Side-chain swaps in a minibinder against a hydrogenase maturation protease

The starting design is a 65-residue minibinder that lays its first strand along a strand of its target, a hydrogenase maturation protease from Actinomycetota. All structures and binding effects described here are computed, not measured.

Target sequence: MRAIVACFGNVLRGDDGVGAAVAAALRAEPLPAGARVLDVGIGGIHLVQELLTGVDVLLVVDTVDLGRPAGTVVVQRPTVRDVTTLSVHERRDELADMHLASPERALMVARGLGVLPPVTWIVGVQSTDTAEPRHGLSEPARRAVPVAAREVRRLLTTEAAGWVPARPDEA

Starting binder: GPKLSKMTNKEHDEYFKELTKKIKKYLKKSGISKGYFIVHTFLGYDQIIRVFYKDKLVVRVDIRD

Computed backbone of the complex, before any changes:
């Protein structure tokens, strides 16, 4: 099993720094064999480059805005849009994001390249404020970091327990 | 249970806002007003809400479509 925990977000934008904080929390203890943390930040193209090597499990860590209480950890399968369904205006807006700063854009590109891992989860933290520059997480986001890290580890363990290599000689 | 697969995004948000209010009311009656954490898991149209307090699971709500 090859697994990536891809941590997104801009550390200079309040709660949008939660991905980096979760990455730090995950690195404080060993991960299951075959799992590694990737600090994506706003550089989702780096994630796509890593996925080209063949990845079985992808866990994406980022903020979400789903109308839940601030600091809620949301665990979900992504809805990955097909790039061919975008309007001309939407395609133009997507091309303006040269770094694939959002997970949605990075996953859409990975799907289009046929490298989106078959097991992909989003571990999101409901944000309070990502629009204003600041150097710290809000209290709810800060308190959510160890909870999100625990959910990431739970998913890695659950998916590892059920993983079977595509070929016996690929261990 | 509710037919989550047939809800608009707005109806879905309203449903979960009301469910969160009920969970918070239950926690308050149980002596828990702060220091808890909500984890919301989506499994297609099935959903699980878990609430942790002092690192222990204190509420679990399973919602099946």
């Amino acid at each position: 099993m090859r697994a990536i925990v891809a941590c997104f977000g801009n550390v200079l934008r309040g709660d949008d720094g939660v991905g980096a904080a979760v990455a730090a929390a995950l690195r404080a203890e060993p991960l299951p064999a075959g799992a590694r943390v990737l600090d994506v930040g706003i550089g989702g193209i780096h994630l796509v480059q890593e996925l080209l090597t063949g990845v079985d499990v992808l866990l994406v860590v980022d903020t979400v805005d789903l109308g839940r209480p601030a600091g809620t950890v949301v665990v979900q399968r992504p809805t990955v849009r097909d790039v061919t369904t975008l309007s001309v205006h939407e395609r133009r807006d997507e091309l303006a994001d040269m770094h694939l700063a959002s997970p949605e854009r990075a996953l859409m590109v990975a799907r289009g390249l046929g490298v989106l891992p078959p097991v992909t989860w989003i571990v999101g933290v409901q944000s309070t404020d990502t629009a204003e520059p600041r150097h710290g997480l809000s209290e709810p986001a800060r308190r959510a970091v160890p909870v999100a890290a625990r959910e990431v580890r739970r998913l890695l363990t659950t998916e590892a327990a059920g993983w079977v290599p595509a070929r016996p000689d690929e261990a | 249970g509710p037919k989550l697969s047939k809800m608009t995004n707005k109806e879905h948000d309203e449903y979960f806002k009301e469910l969160t209010k009920k969970i918070k009311k239950y926690l308050k009656k149980s002596g828990i007003s702060k220091g808890y954490f909500i984890v919301h898991t989506f499994l297609g149209y099935d959903q699980i809400i878990r609430v942790f307090y002092k690192d222990k699971l204190v509420v679990r709500v399973d919602i099946r479509d």

Binder Ile38 and His40 form backbone hydrogen bonds with target Val73, while His40 and Phe42 do so with target Val75. The binder's first helix rests against the target loop carrying Arg68 and Pro69. Binder Phe37, Val39, Arg50 and Asp55 face a target helix bearing Arg143, Val147, Arg150, Glu151 and Arg154. Each mutant is made from, and compared with, the best design so far, called the incumbent.

Mutant 1. Binder His40 hydrogen-bonds to target Arg68, and its strand neighbor Thr41 rests on target Val75. What does His40→Gly/Thr41→Phe do?

Result: Predicted binding is greatly reduced, and the model finds no reliable placement. Glycine cannot reach Arg68 and tends to loosen strands, while phenylalanine may crowd Val75. Either could be responsible.

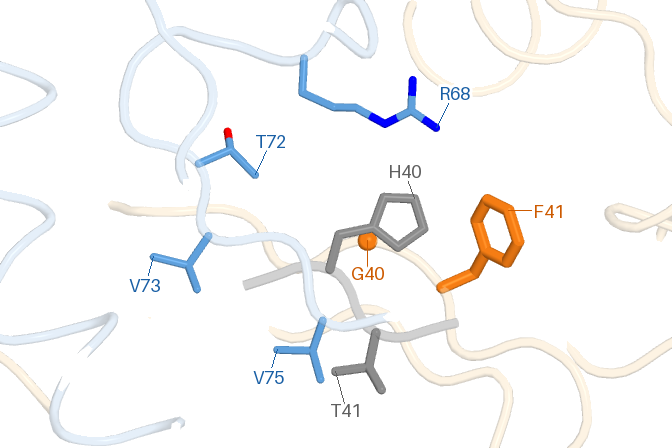
His40→Gly/Thr41→Phe overlaid on the incumbent's pose near target Arg68, Val73 and Val75, with old side chains gray, new ones orange and target residues blue. These views use one predicted model apiece and draw its polar contacts as dashes; the description keeps to bonds found in a majority of the models.

Mutant 2. Binder Phe42 lies against target Val74 and Gln76, and Arg50, on the second strand, forms a salt bridge with target Glu151 close to Arg154. How does Phe42→Asp/Arg50→Asp fare?

Result: The pair is expected to hurt badly, and no convincing complex forms. One aspartate would face a nonpolar valine and the other a negative glutamate, so both are plausible causes.

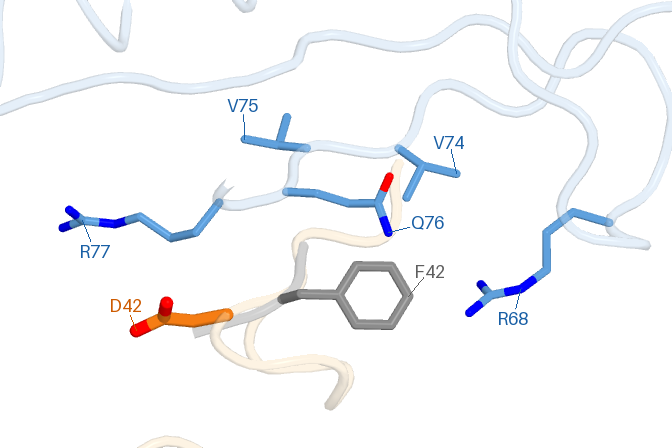
Phe42→Asp beside target Val74, Val75 and Gln76.

Mutant 3. Phe37, on the binder's first strand, leans on target Arg143 and Val147. What follows from Phe37→Lys?

Result: By the model, this mutant is far less likely to bind, and its position is uncertain. A likely reason is that lysine brings a positive charge up to Arg143.

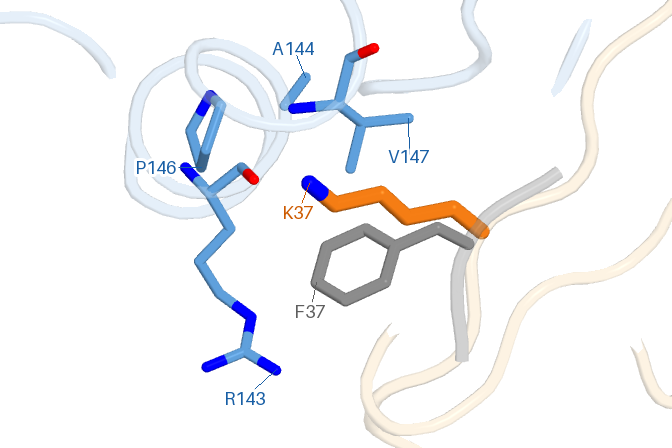
Phe37→Lys overlaid on the incumbent's pose near target Arg143 and Val147.

Mutant 4. The ring of binder Phe42 covers target Val74 and Gln76. What is the effect of Phe42→Ile?

Result: Predicted binding is improved, and this becomes the incumbent. Ile42 keeps the Val74 contact and the backbone bond to target Val75 but gives up Gln76. Isoleucine branches at its beta carbon, a shape that favors strands, so it may steady the pairing.

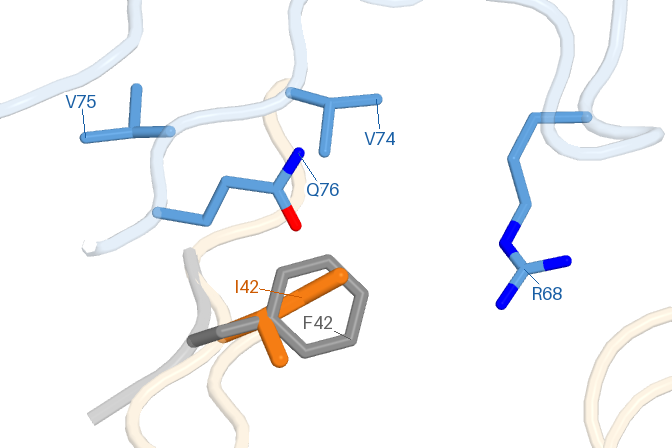
Phe42→Ile with target Val74, Val75 and Gln76.

Mutant 5. Binder Val39 sits against target Val73 and Glu151, and Ile42 against target Val74. How does Val39→Tyr/Ile42→Leu compare?

Result: Predicted binding falls sharply, with no dependable pose. Tyrosine may be too large for the valine's space, and both swaps remove beta branching from the strand. Their effects cannot be separated.

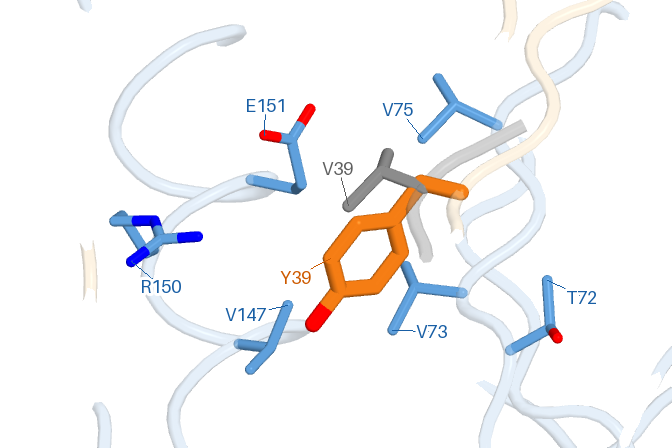
Val39→Tyr overlaid on the incumbent's pose near target Val73, Val75 and Glu151.

Mutant 6. In the incumbent, helix residue Phe16 only grazes target Arg68, and second-strand Phe52 just reaches target Arg150. What happens with Phe16→Met/Phe52→Met?

Result: The swaps are expected to hurt severely, and the binder cannot be placed with confidence. Such light contacts do not explain the loss, though the rings may support the binder's own fold.

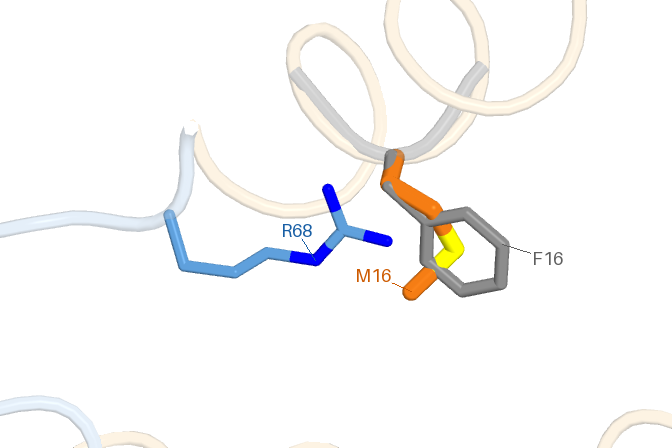
Phe16→Met overlaid on the incumbent's pose beside target Arg68.

Mutant 7. Binder Phe37 contacts target Arg143 and Val147, while binder Arg50 pairs with target Glu151. What comes of Phe37→Ala/Arg50→Pro?

Result: Binding becomes much less likely in the model, which settles on no clear arrangement. Proline cannot make the salt bridge and lacks the backbone NH used in strand pairing. Alanine's shorter reach may also contribute.

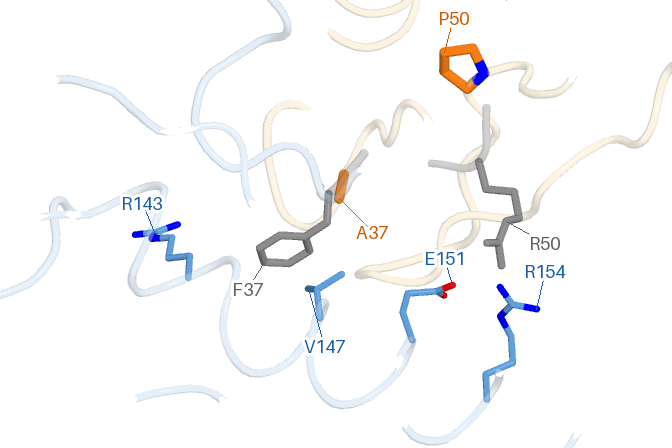
Phe37→Ala/Arg50→Pro overlaid on the incumbent's pose near target Arg143, Val147, Glu151 and Arg154.

Mutant 8. His12, in the binder's helix, brushes target Arg68, and Asp55, in a binder loop, makes a salt bridge with target Arg150. What does His12→Arg/Asp55→Tyr do?

Result: Predicted binding is essentially unchanged, so the incumbent stays. Arg12 has no lasting target contact, and Tyr55 only skims target Pro146 and Arg150. The loop's salt bridge appears dispensable, perhaps because water competes for such charges.

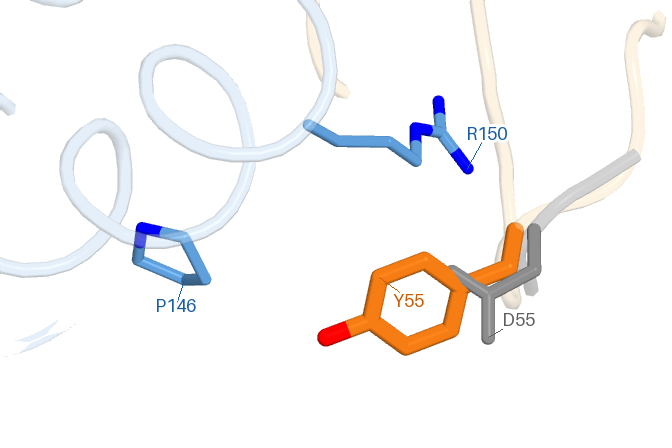
Asp55→Tyr beside target Pro146 and Arg150.

Mutant 9. Within the paired strand, binder Ile38 rests on target Thr72, and Val39 on target Val73 and Glu151. How does Ile38→Leu/Val39→Trp fare?

Result: Predicted binding is greatly reduced, leaving no trustworthy pose. As in mutant 5, a large ring at position 39 may force the chains apart, although the accompanying swap could share the blame.

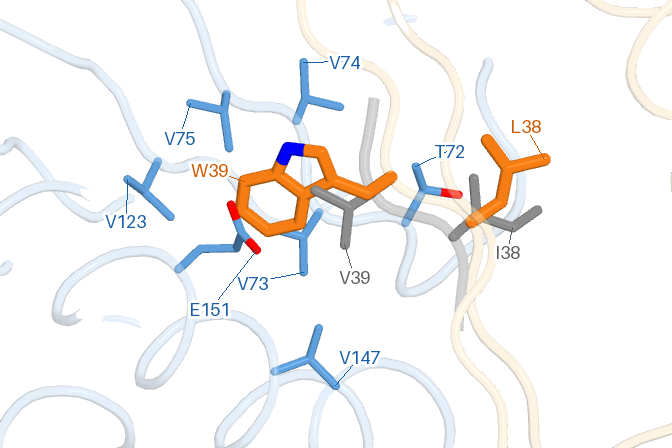
Ile38→Leu/Val39→Trp overlaid on the incumbent's pose near target Thr72, Val73 and Glu151.

Mutant 10. Thr20, in the incumbent's helix, makes only glancing contact with target Pro69. What is the effect of Thr20→Phe?

Result: The swap is expected to help and is carried forward. Phe20 lies against target Arg68 and Pro69, and binder Ile38 now meets Pro69 too. The ring probably fills a gap between helix and loop, where proline and arginine both offer surfaces suited to an aromatic side chain.

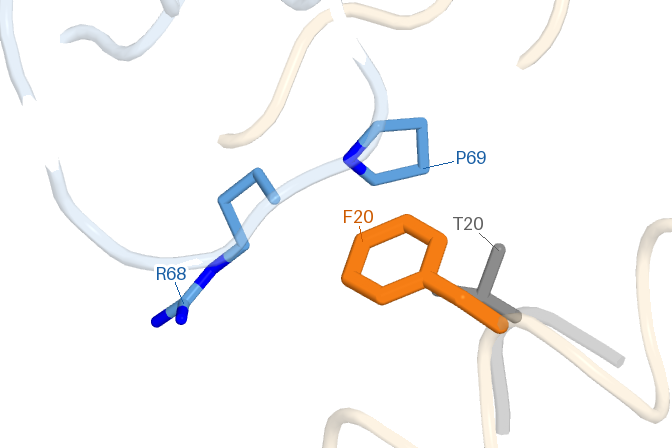
Thr20→Phe with target Arg68 and Pro69.

Mutant 11. Binder Phe16 now presses on target Arg68, and Phe37 still lies on target Arg143 and Val147. What follows from Phe16→Leu/Phe37→Asn?

Result: The model rates this mutant more likely to bind, and both swaps enter the incumbent. Leu16 hardly reaches Arg68, and Asn37 keeps only Val147. These diminished contacts do not explain the gain, and neither swap can be credited alone. Position 37 evidently can do without a ring here, which fits charge being the trouble with lysine.

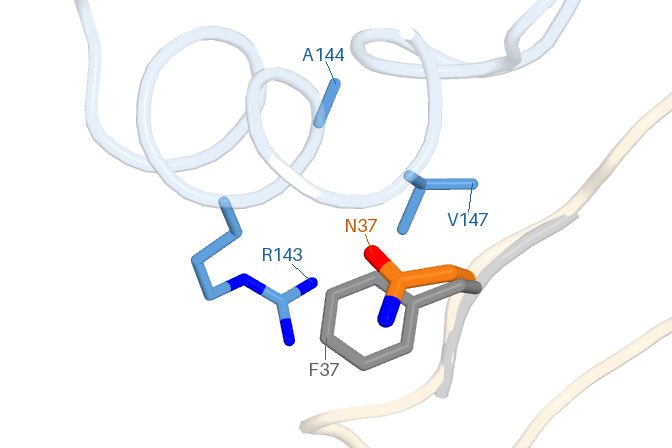
Phe37→Asn near target Arg143, Ala144 and Val147.

Mutant 12. Ile48, on the binder's second strand, has no persistent contact with the target. What happens with Ile48→Glu?

Result: Predicted binding stays about level, and the swap is not kept. Glu48 does not engage the target either, which probably explains why the new charge matters so little.

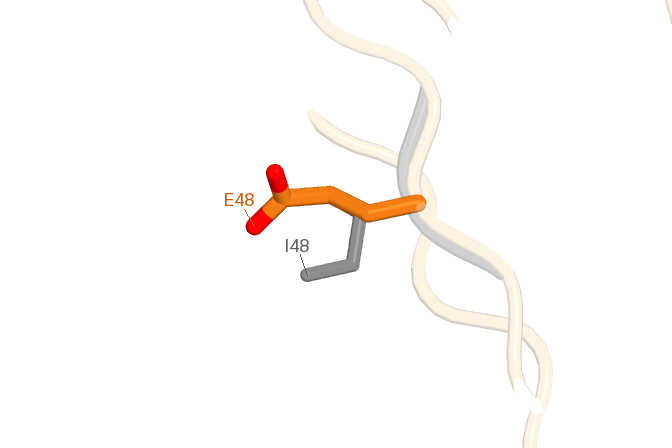
Ile48→Glu, with no target residue near enough to draw.

Mutant 13. Binder His12 now has no steady partner on the target, while Ile38 touches target Pro69 and Thr72. How does His12→Tyr/Ile38→Tyr compare?

Result: Predicted binding is improved, making this the incumbent. Tyr12 hydrogen-bonds to target Arg68, and Tyr38 retains the isoleucine's contacts, including the backbone bond to target Val73. Elsewhere, binder Phe52 settles against target Arg150, and binder Lys24 leaves Pro69. The new hydrogen bond is a plausible contributor, though this pair does not isolate it.

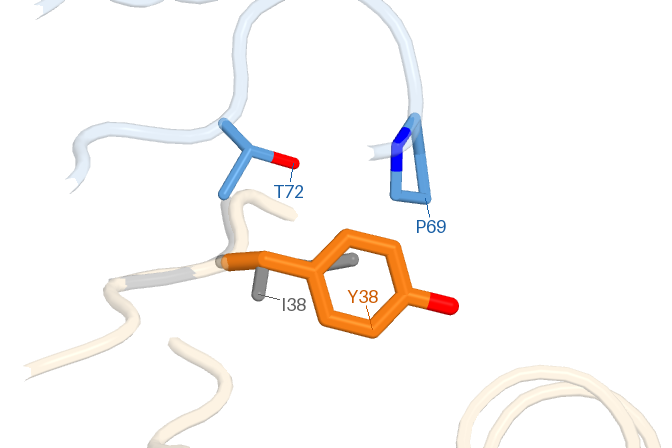
Ile38→Tyr beside target Pro69 and Thr72.

Mutant 14. Binder Tyr12 has a hydrogen bond with target Arg68. What does Tyr12→Trp do?

Result: This swap is expected to hurt. Trp12 makes no stable contact with the target. Its ring NH can donate a hydrogen bond, but arginine needs an acceptor, so the mismatch may be one of chemistry as well as size.

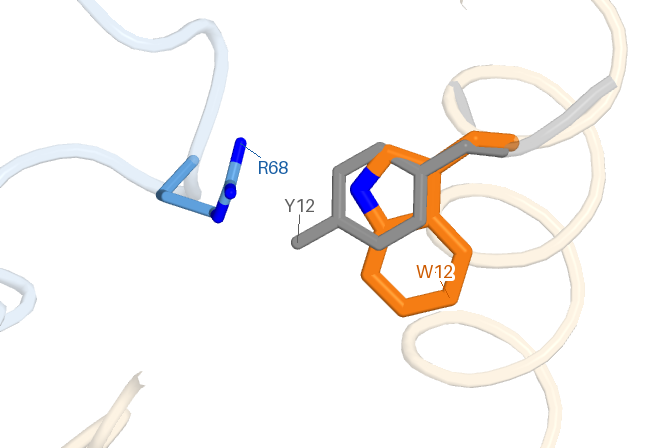
Tyr12→Trp with target Arg68.

Mutant 15. Val39, in the binder's paired strand, is tucked against target Glu151. What comes of Val39→Asn?

Result: Predicted binding drops steeply. The binder shifts, and Asn39 hydrogen-bonds to target Gln76. Binder Thr41 and Phe52 lose their packing against target Val75 and Arg150, respectively, and the salt bridge from binder Arg50 to Glu151 breaks. A compact nonpolar side chain seems to hold this part of the interface in place, and a new hydrogen bond does not compensate.

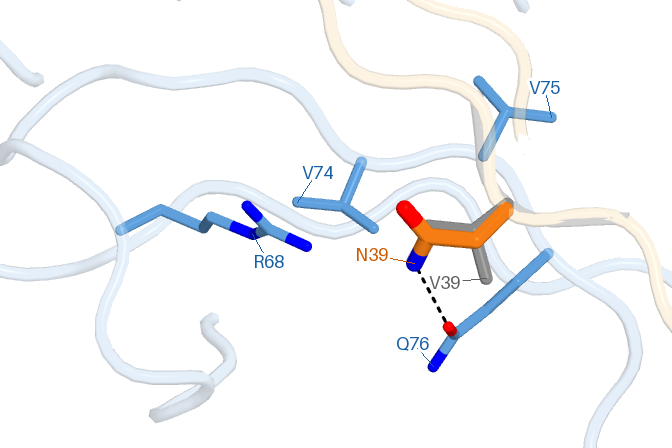
Val39→Asn near target Val74, Val75 and Gln76, with the incumbent overlaid on the mutant's pose.

Mutant 16. Binder Phe20 covers target Arg68 and Pro69, and Val39 meets target Glu151. How does Phe20→Asp/Val39→Leu fare?

Result: The mutant is far less likely to bind, by the model, and docks differently. Asp20 has no sustained target contact, while Leu39 lies on target Val74 and Gln76. Losing the ring probably releases the target loop, and leucine may fit poorly in the valine's place, but their shares are unknown.

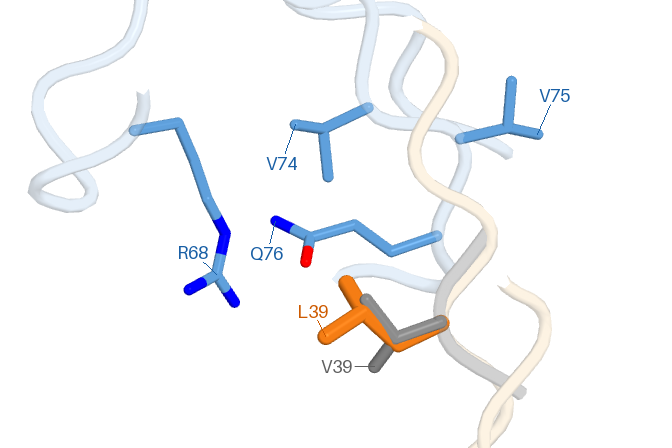
Val39→Leu near target Val74 and Gln76, with the incumbent overlaid on the mutant's pose.

Mutant 17. Binder Asn37 touches target Val147, and Arg50 bridges to target Glu151 despite the nearby positive charge of target Arg154. What is the effect of Asn37→Ser/Arg50→Lys?

Result: Predicted binding is reduced. The binder adopts another pose, in which neither new residue keeps hold of the target. Lysine preserves the charge but lacks arginine's broad hydrogen-bonding tip, and serine is shorter than asparagine, so either conservative swap could matter.

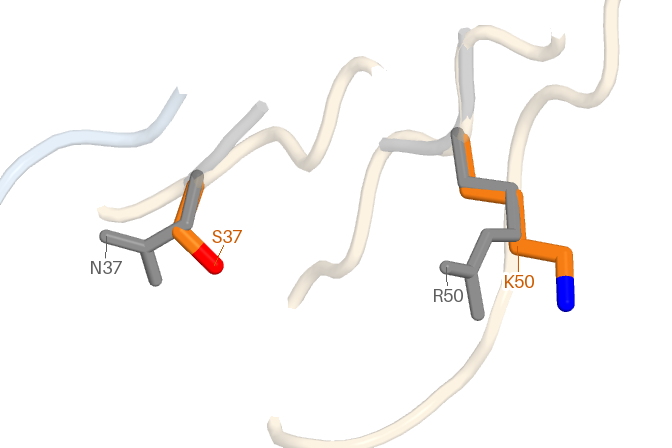
Asn37→Ser/Arg50→Lys, with the incumbent overlaid on the mutant's pose and no target residue near enough to draw.

Mutant 18. Tyr12→Phe removes just the hydroxyl from the binder tyrosine that hydrogen-bonds to target Arg68. What happens?

Result: Binding is less likely, by the model, and Phe12 has no regular contact with the target. Together with mutant 14, this suggests that the hydroxyl's bond is what counts and that a ring alone is insufficient.

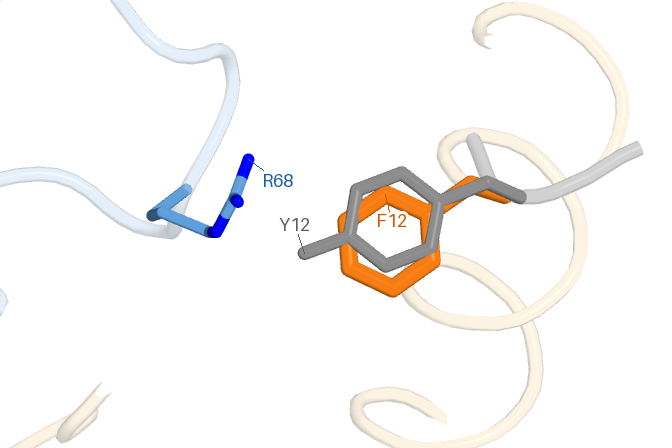
Tyr12→Phe beside target Arg68.

Mutant 19. Binder Tyr38 rests on target Pro69 and Thr72, and Val39 on target Glu151. What follows from Tyr38→Trp/Val39→Glu?

Result: Predicted binding is greatly reduced. Trp38 preserves the tyrosine's contacts. Glu39 lies against target Val73 and Glu151, bringing negative charges together, and binder Arg50 loses its salt bridge. Repulsion at position 39 is the likelier cause, although the tryptophan is not tested alone.

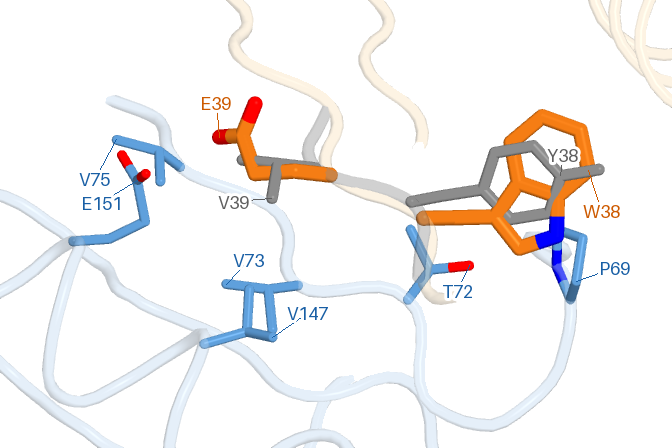
Tyr38→Trp/Val39→Glu with target Pro69, Thr72, Val73 and Glu151.

The best design overall is mutant 13, which differs from the start by His12→Tyr/Phe16→Leu/Thr20→Phe/Phe37→Asn/Ile38→Tyr/Phe42→Ile. Its predicted binding is far better than the starting design's, and its interface is modelled with confidence.

Final binder: GPKLSKMTNKEYDEYLKELFKKIKKYLKKSGISKGYNYVHTILGYDQIIRVFYKDKLVVRVDIRD

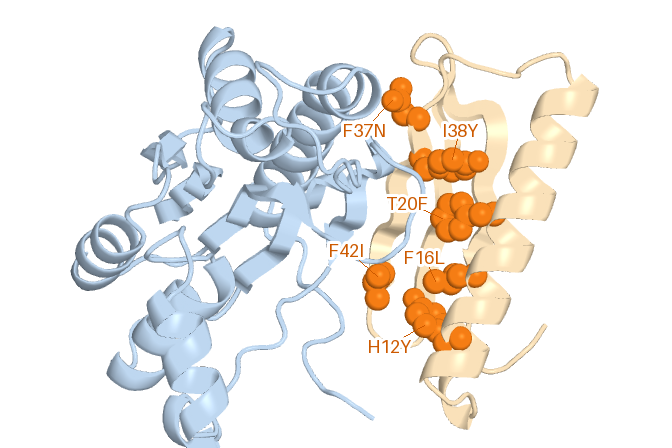
The whole final complex, with the target pale blue, the binder pale orange and side chains that differ from the start as orange spheres.

For this target, the predictions favor a binder strand whose positions 38, 40 and 42 pair with the backbone of target Val73 and Val75. Position 39 appears to need a small, nonpolar, beta-branched side chain: every mutant replacing its valine fares far worse, though only asparagine is tested alone. At 42, isoleucine is preferred to phenylalanine against target Val74. Along the same strand, the best design sets neutral Asn37 on target Val147, Tyr38 on target Pro69 and Thr72, His40 on target Arg68, Thr41 on target Val75 and Leu43 on target Trp121.

Around that strand, the predictions favor an aromatic ring at binder position 20 over target Arg68 and Pro69, and a tyrosine at 12 to hydrogen-bond with Arg68. Toward the target helix, they support keeping binder Arg50 paired with Glu151 and binder Phe52 against Arg150. Binder positions 48 and 55 look more tolerant. The model argues against lysine at 37 and, with less certainty where swaps come in pairs, against bulk or negative charge at 39, aspartate at 20, 42 or 50, and glycine or proline in place of the interface strand residues.